The target is a WGR domain-containing protein from Alphaproteobacteria, possibly a single domain of it: MDILISYDIADGNPDAHEPLLTAAEKEGLLYVWKGANYVNRLPNTTLWGIFDSAEAANEAFDRALKKVGRDLGYTVKLEKRATTPMGSSLVTSDTRKKPETR

The starting binder is a 121-residue nanobody: EVQLVESGGGVVQPGGSLRLSCAASGFHFKYYDMSWVRQAPGKGPEWVSSIGFRGGNTLYADSVKGRFTISRDNSKNTLYLQMNSLRPEDTALYYCARDPTYLLPDGEPVSSQGTLVTVSS

Predicted complex (target, then binder):
Amino acid sequence: MDILISYDIADGNPDAHEPLLTAAEKEGLLYVWKGANYVNRLPNTTLWGIFDSAEAANEAFDRALKKVGRDLGYTVKLEKRATTPMGSSLVTSDTRKKPETR
Amino acid sequence: EVQLVESGGGVVQPGGSLRLSCAASGFHFKYYDMSWVRQAPGKGPEWVSSIGFRGGNTLYADSVKGRFTISRDNSKNTLYLQMNSLRPEDTALYYCARDPTYLLPDGEPVSSQGTLVTVSS
Repeated sequence: MDILISYDIADGNPDAHEPLLTAAEKEGLLYVWKGANYVNRLPNTTLWGIFDSAEAANEAFDRALKKVGRDLGYTVKLEKRATTPMGSSLVTSDTRKKPETR
Repeated sequence: EVQLVESGGGVVQPGGSLRLSCAASGFHFKYYDMSWVRQAPGKGPEWVSSIGFRGGNTLYADSVKGRFTISRDNSKNTLYLQMNSLRPEDTALYYCARDPTYLLPDGEPVSSQGTLVTVSS
């Protein structure tokens, strides 16, 4: 099922926000959403992925958080997280691209 | 690390059928549109067919429409090409390709060798 995660993490030094995007991507949580016509950059602190459950998506997110904490040398604090299955979806983004033409 | 391994090629008479497979590893296959491309001896690459990452949005070159069917199984990280009513002009090295996905990593080297299809009497 398609899962959307919105989150806040505490500020830290070094910054954890961009490293989290990279770590989450390796766990199958993407900072873009592939719609019918476009690949869309999602809002900051929002991820999309295809998982068996919201719980599986949260486990992937938690692995990414732990990875970032190990890499940066401190525990990245999760302040807020909302995780939901997606229904019919409308996404507007000023950063999007059509798939390449065949 | 990113690998695409093609199989199912061989020698077949005109009018015959073959089913090609492409096993993917080293990336999240389920997020990528995929294509089959072929290269006949002495010619440049020719796009054959594409499929959307969810298994829909199939597209075919005019030369293969009605004869070839692209499909995928995301649970097995595998792309397929069913080739029916084969003709001598279908003779080529067939390989699968991961289509570029804007804003996702796609600069990694992709290892692919292809599978040879020969259609002759």

The site spans target helix residues E25 to E27, strand residues including V32, K34, V39, W48 and I50, and the tail ending at R102. Numbering is sequential along each chain, not by an antibody scheme, and residues are the binder's unless marked as the target's. All structures and binding outcomes are computed, not measured.

Round 1 mutates K to I at position 30, Y to F at 32 and Y to L at 102. K30 hydrogen-bonds to target I50, Y32 grazes target K34, and Y102 lies against target R96 and K97. The variant is a better predicted binder and becomes the reference, the design to beat. I30 still meets target I50, suggesting that the lysine's hydrogen bond is dispensable; F32 and L102 make only faint contacts.

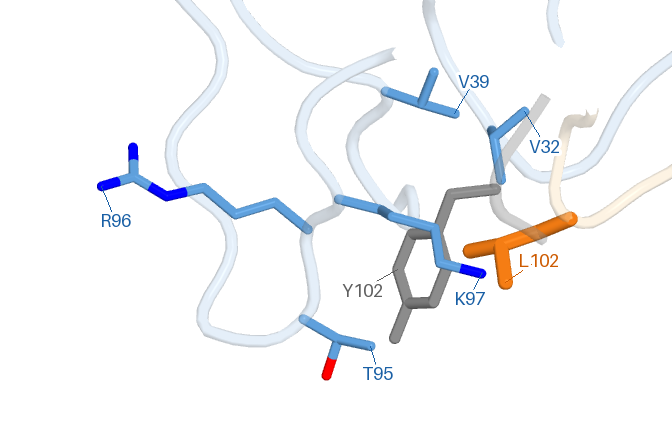
Y to L at 102, with the old side chain gray, the new orange, and target residues including R96 and K97 blue. Throughout, dashed lines are the polar contacts of just the one model drawn; a bond that most other predictions lack is treated as absent in the text.

Round 2 changes R to L at position 54 and L to I at 103. R54 forms a salt bridge with target D2, and L103 contacts target V32. Predicted binding is far worse. No reliable pose emerges, perhaps because leucine cannot replace the charge pair.

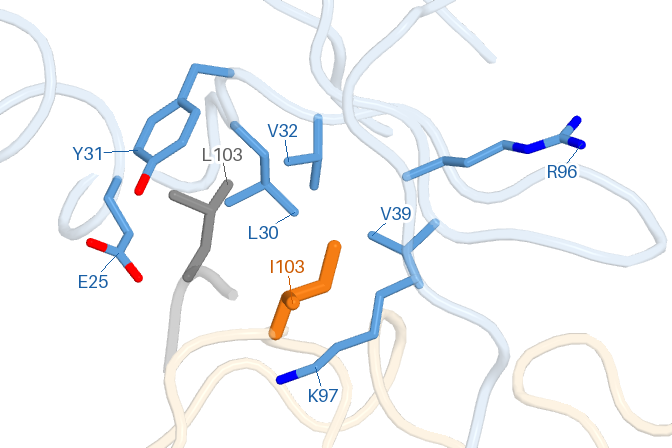
L to I at 103, overlaid on the earlier pose near target V32 and V39.

Round 3 changes D to N at position 99 and P to N at 105, where the old residues skim target E100 and E25, respectively. The pair is expected to enhance affinity and is carried forward. Neither asparagine makes firm contact, but S50 and L59 now reach target T101, so the benefit may be indirect.

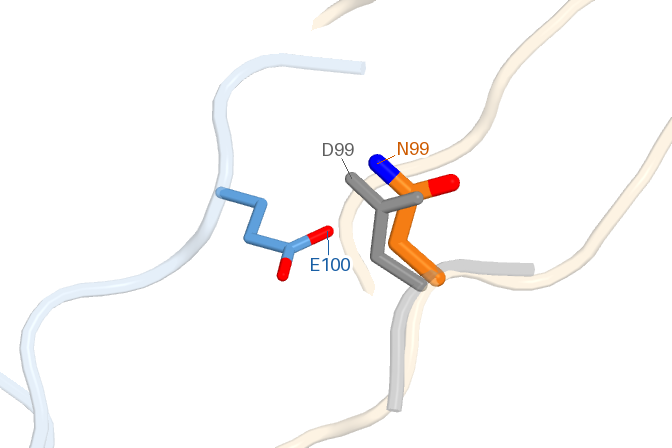
D to N at 99, with target E100.

Round 4 mutates Y to L at position 31 and L to F at 102. Y31 nestles against target L30 and W48 and hydrogen-bonds to the backbone of target G28 and I50; L102 meets target K97 and P99. This is a much poorer predicted binder. L31 keeps most of the packing but loses both bonds, a likely cost, while F102 contacts target K97 and E100.

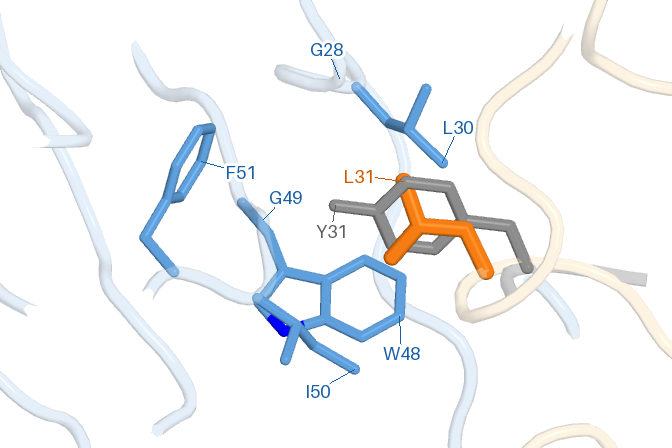
Y to L at 31, with target G28, W48 and I50.

Round 5 changes R to P at position 54, the partner of target D2, and L to V at 102, beside target K97 and P99. The mutations are expected to reduce affinity sharply. The complex cannot be modelled with confidence; proline removes the charge and may also distort the loop.

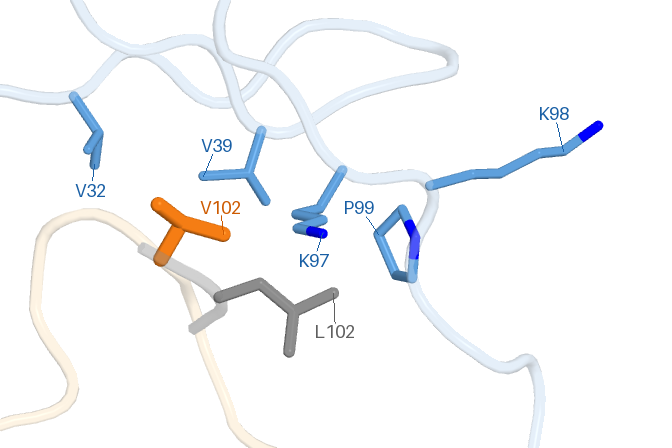
L to V at 102, overlaid on the earlier pose near target K97 and P99.

Round 6 combines D to F at position 33, L to S at 59 and L to V at 103. D33 pairs with target K34, L59 touches target T101, and L103 lies between target segments V39 to R41 and T95 to K97. The variant is predicted to bind far worse. Its placement is uncertain, though a lost salt bridge and reduced packing are plausible causes.

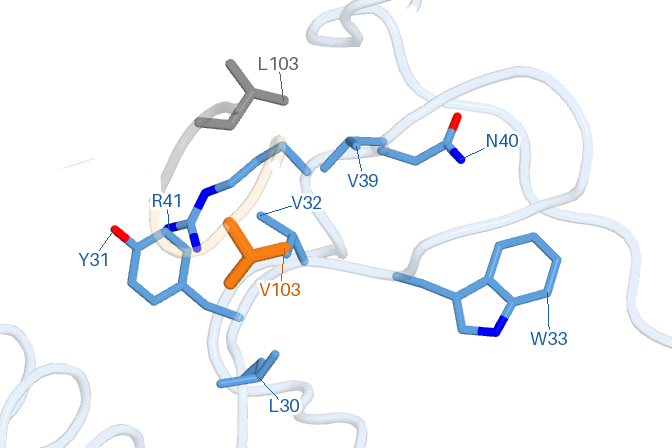
L to V at 103, overlaid on the earlier pose near target V39 and R41.

Round 7 tests D to E at position 33, L to F at 59 and L to Q at 104. The old residues contact target K34, target T101 and target L30 to V32, respectively. A large reduction in affinity is expected. E33 and F59 keep their partners, while Q104 gains hydrogen bonds, including one to target T22, but leaves target L30 and V32. Polar contacts seem a poor substitute for that hydrophobic cover.

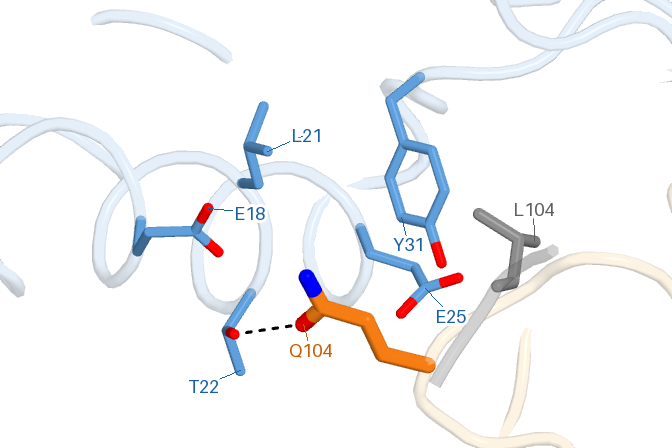
L to Q at 104, with the old binder overlaid on the new pose near target T22, E25 and Y31.

Round 8 changes H to K at position 28, F to M at 53 and L to Y at 103. H28 hydrogen-bonds to the backbone of target E25, K26 and G28, F53 rests on target K34 and W48, and L103 bridges its two target segments. The result is a far poorer predicted binder. M53 keeps its partners, but K28 loses the bonds and Y103 leaves target T95 to K97; either loss could matter.

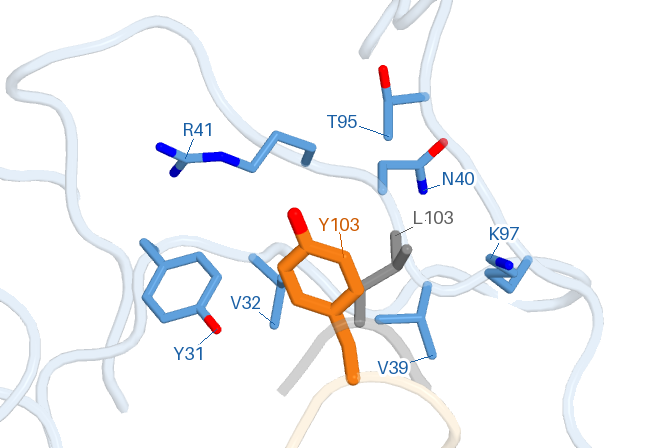
L to Y at 103, with target Y31, V32 and V39.

Round 9 mutates F to Y at position 53, L to A at 59 and T to W at 101. F53 contacts target K34 and W48, L59 meets target T101, and binder T101 brushes target V39. Binding is predicted to be much worse. Y53 keeps its contacts, A59 loses its own, and W101 spreads across target L30, V32, K34, V39 and W48. Crowding is possible, but the contacts do not settle the cause.

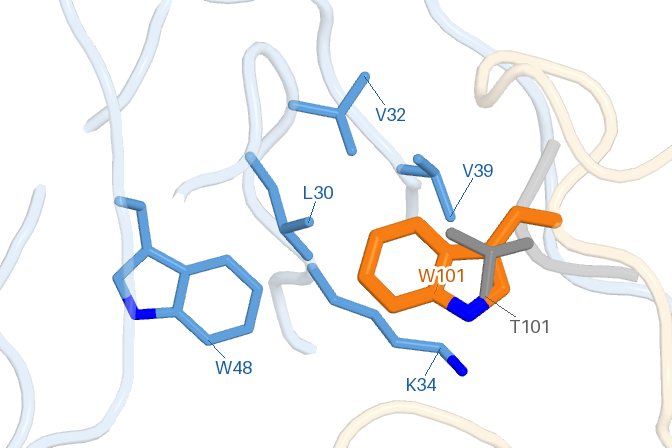
T to W at 101, with target L30, K34 and W48.

Round 10 changes T to L at position 101, L to Y at 102 and N to P at 105. Binder T101 grazes target V39, L102 contacts target K97 and P99, and N105 skims target E25 and Y31. The variant is predicted to bind better and becomes the reference. With 102 and 105 back to their starting residues, Y102 lines target K97 to P99. L101 settles on target K34 and V39, plausibly adding hydrophobic contact without excess bulk.

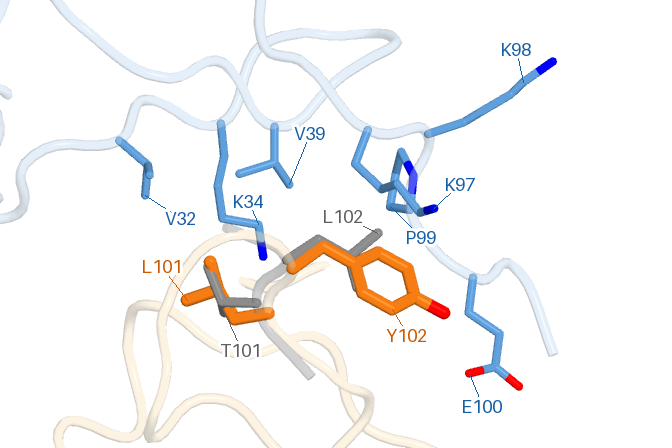
L to Y at 102 and T to L at 101, with target K34, V39 and K97 to P99.

Round 11 combines Y to L at position 31, P to L at 100 and Y to F at 102. Y31 bonds to target G28 and I50, P100 touches target E100, and Y102 follows target K97 to P99. These mutations are expected to reduce affinity greatly. L31 again lacks the hydroxyl's bonds, L100 hardly reaches its partner, and F102 trades target K98 and P99 for target E100, so each may contribute.

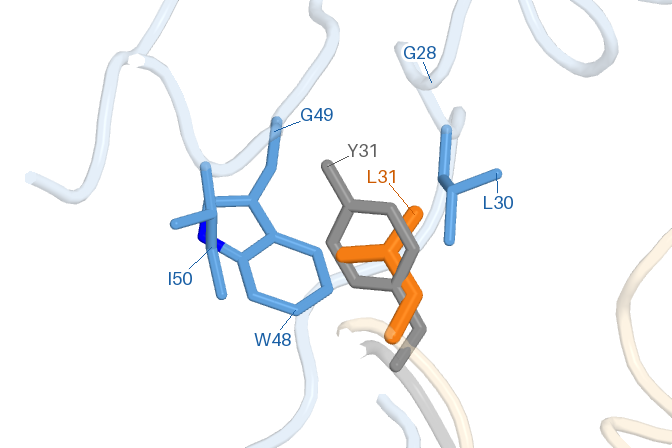
Y to L at 31, with target G28, L30 and I50.

Round 12 pairs Y to L at position 31, the partner of target G28 and I50, with L to Y at 101, which rests on target K34 and V39. It yields a much poorer predicted binder. Y101 adds target L30 and V32, but position 31 loses all its hydrogen bonds to the target, which extra packing apparently cannot offset.

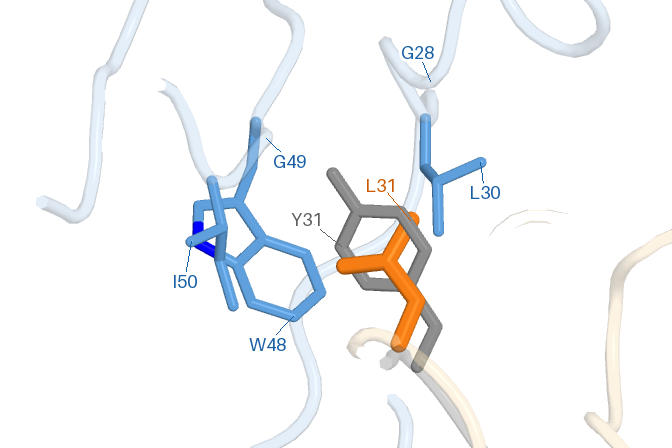
Y to L at 31, with target G28 and W48 to I50.

Round 13 changes Y to I at position 102, L to W at 103 and P to H at 105. Y102 lines target K97 to P99, L103 contacts target V39, N40, T95 and R96, and P105 brushes target Y31. The variant is predicted to bind far worse. W103 gains contacts and the H105 backbone bonds to target E25, but I102 retains only target K97. Lost tail packing or strain from tryptophan may be responsible.

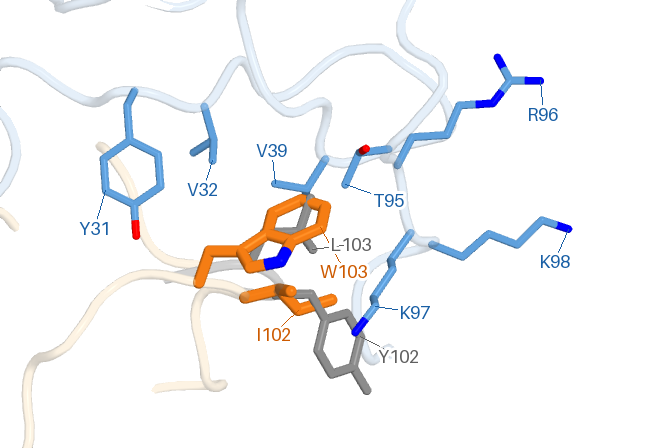
L to W at 103 and Y to I at 102, with target V39 and T95 to K98.

Round 14 mutates H to F at position 28, Y to I at 31 and F to Y at 32. H28 and Y31 bond to the backbone around target G28, while F32 grazes target K34. Expected affinity falls steeply. Y32 remains marginal, and the nonpolar side chains of F28 and I31 cannot make those bonds, the likeliest explanation.

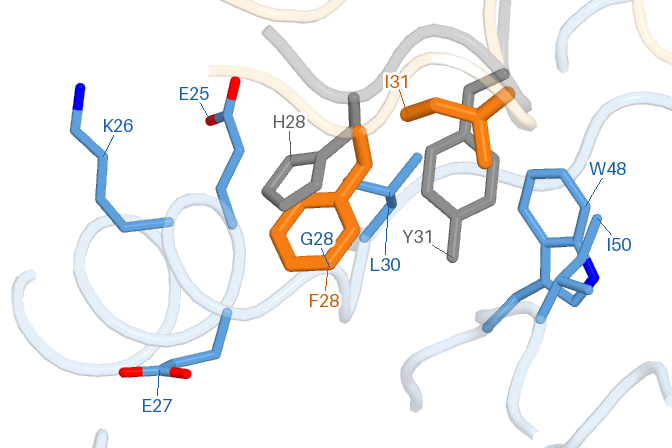
Y to I at 31 and H to F at 28, with target K26, G28 and I50.

Round 15 changes F to L at position 32, near target K34, and S to Q at 50, which hydrogen-bonds to the backbone of target T101. This is a far poorer predicted binder. L32 stays peripheral, while Q50 loses the bond and only skims target R102. Glutamine may be too long here, or F32 may support its own loop.

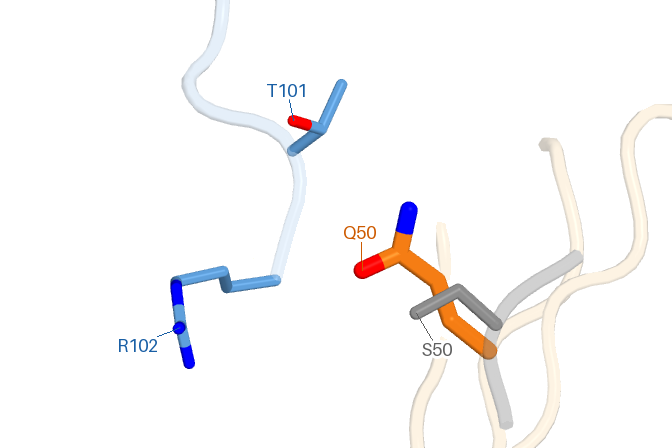
S to Q at 50, with target T101 and R102.

Round 16 tests I to M at position 30, L to F at 101 and L to D at 103. I30 contacts target I50, L101 meets target K34 and V39, and L103 sits among target V39, N40, T95 and R96. Much worse binding is predicted. M30 keeps its contact and F101 gains more, but D103 makes only a backbone bond to target Y31. Placing a charge where leucine packed is probably costly.

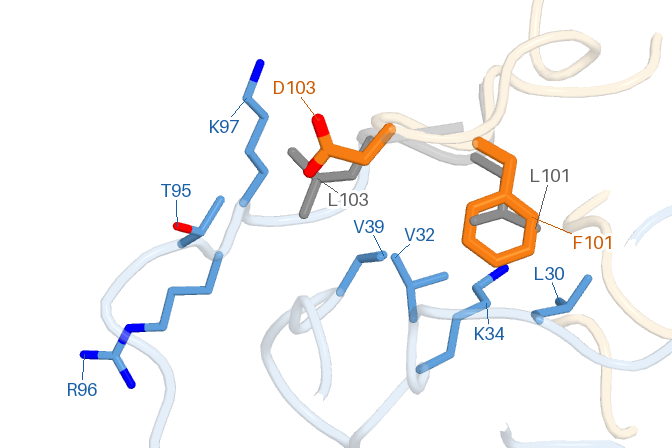
L to D at 103 and L to F at 101, with target V32, V39 and R96.

The best design is the round 10 reference, a far better predicted binder than the start, with a confidently modelled interface. It carries K to I at position 30, Y to F at 32, D to N at 99 and T to L at 101: EVQLVESGGGVVQPGGSLRLSCAASGFHFIYFDMSWVRQAPGKGPEWVSSIGFRGGNTLYADSVKGRFTISRDNSKNTLYLQMNSLRPEDTALYYCARNPLYLLPDGEPVSSQGTLVTVSS

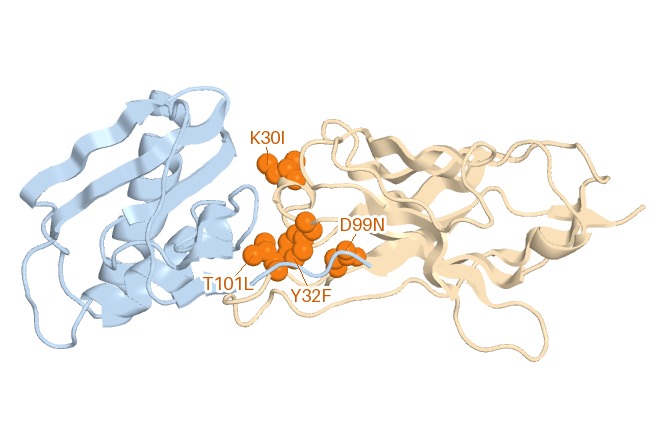
The final complex, with the target pale blue, the binder pale orange and side chains that differ from the start as orange spheres.

Because every round combines mutations, preferences at single positions are inferences. The predictions favor H28 and Y31 for hydrogen bonds to the backbone of target K26, G28 and I50, and a small polar S50 for target T101. They favor an acid at 33 facing target K34 and arginine at 54 facing target D2. The preferred packing comes from F53 on target W48, leucines at 101, 103 and 104 around target V32 and V39, and L59 and Y102 along the target's tail. They disfavor variants that remove these hydrogen bonds or salt bridges, put polar side chains at 103 or 104, or place aromatics at 101 or 103, even when the larger residue touches more of the target.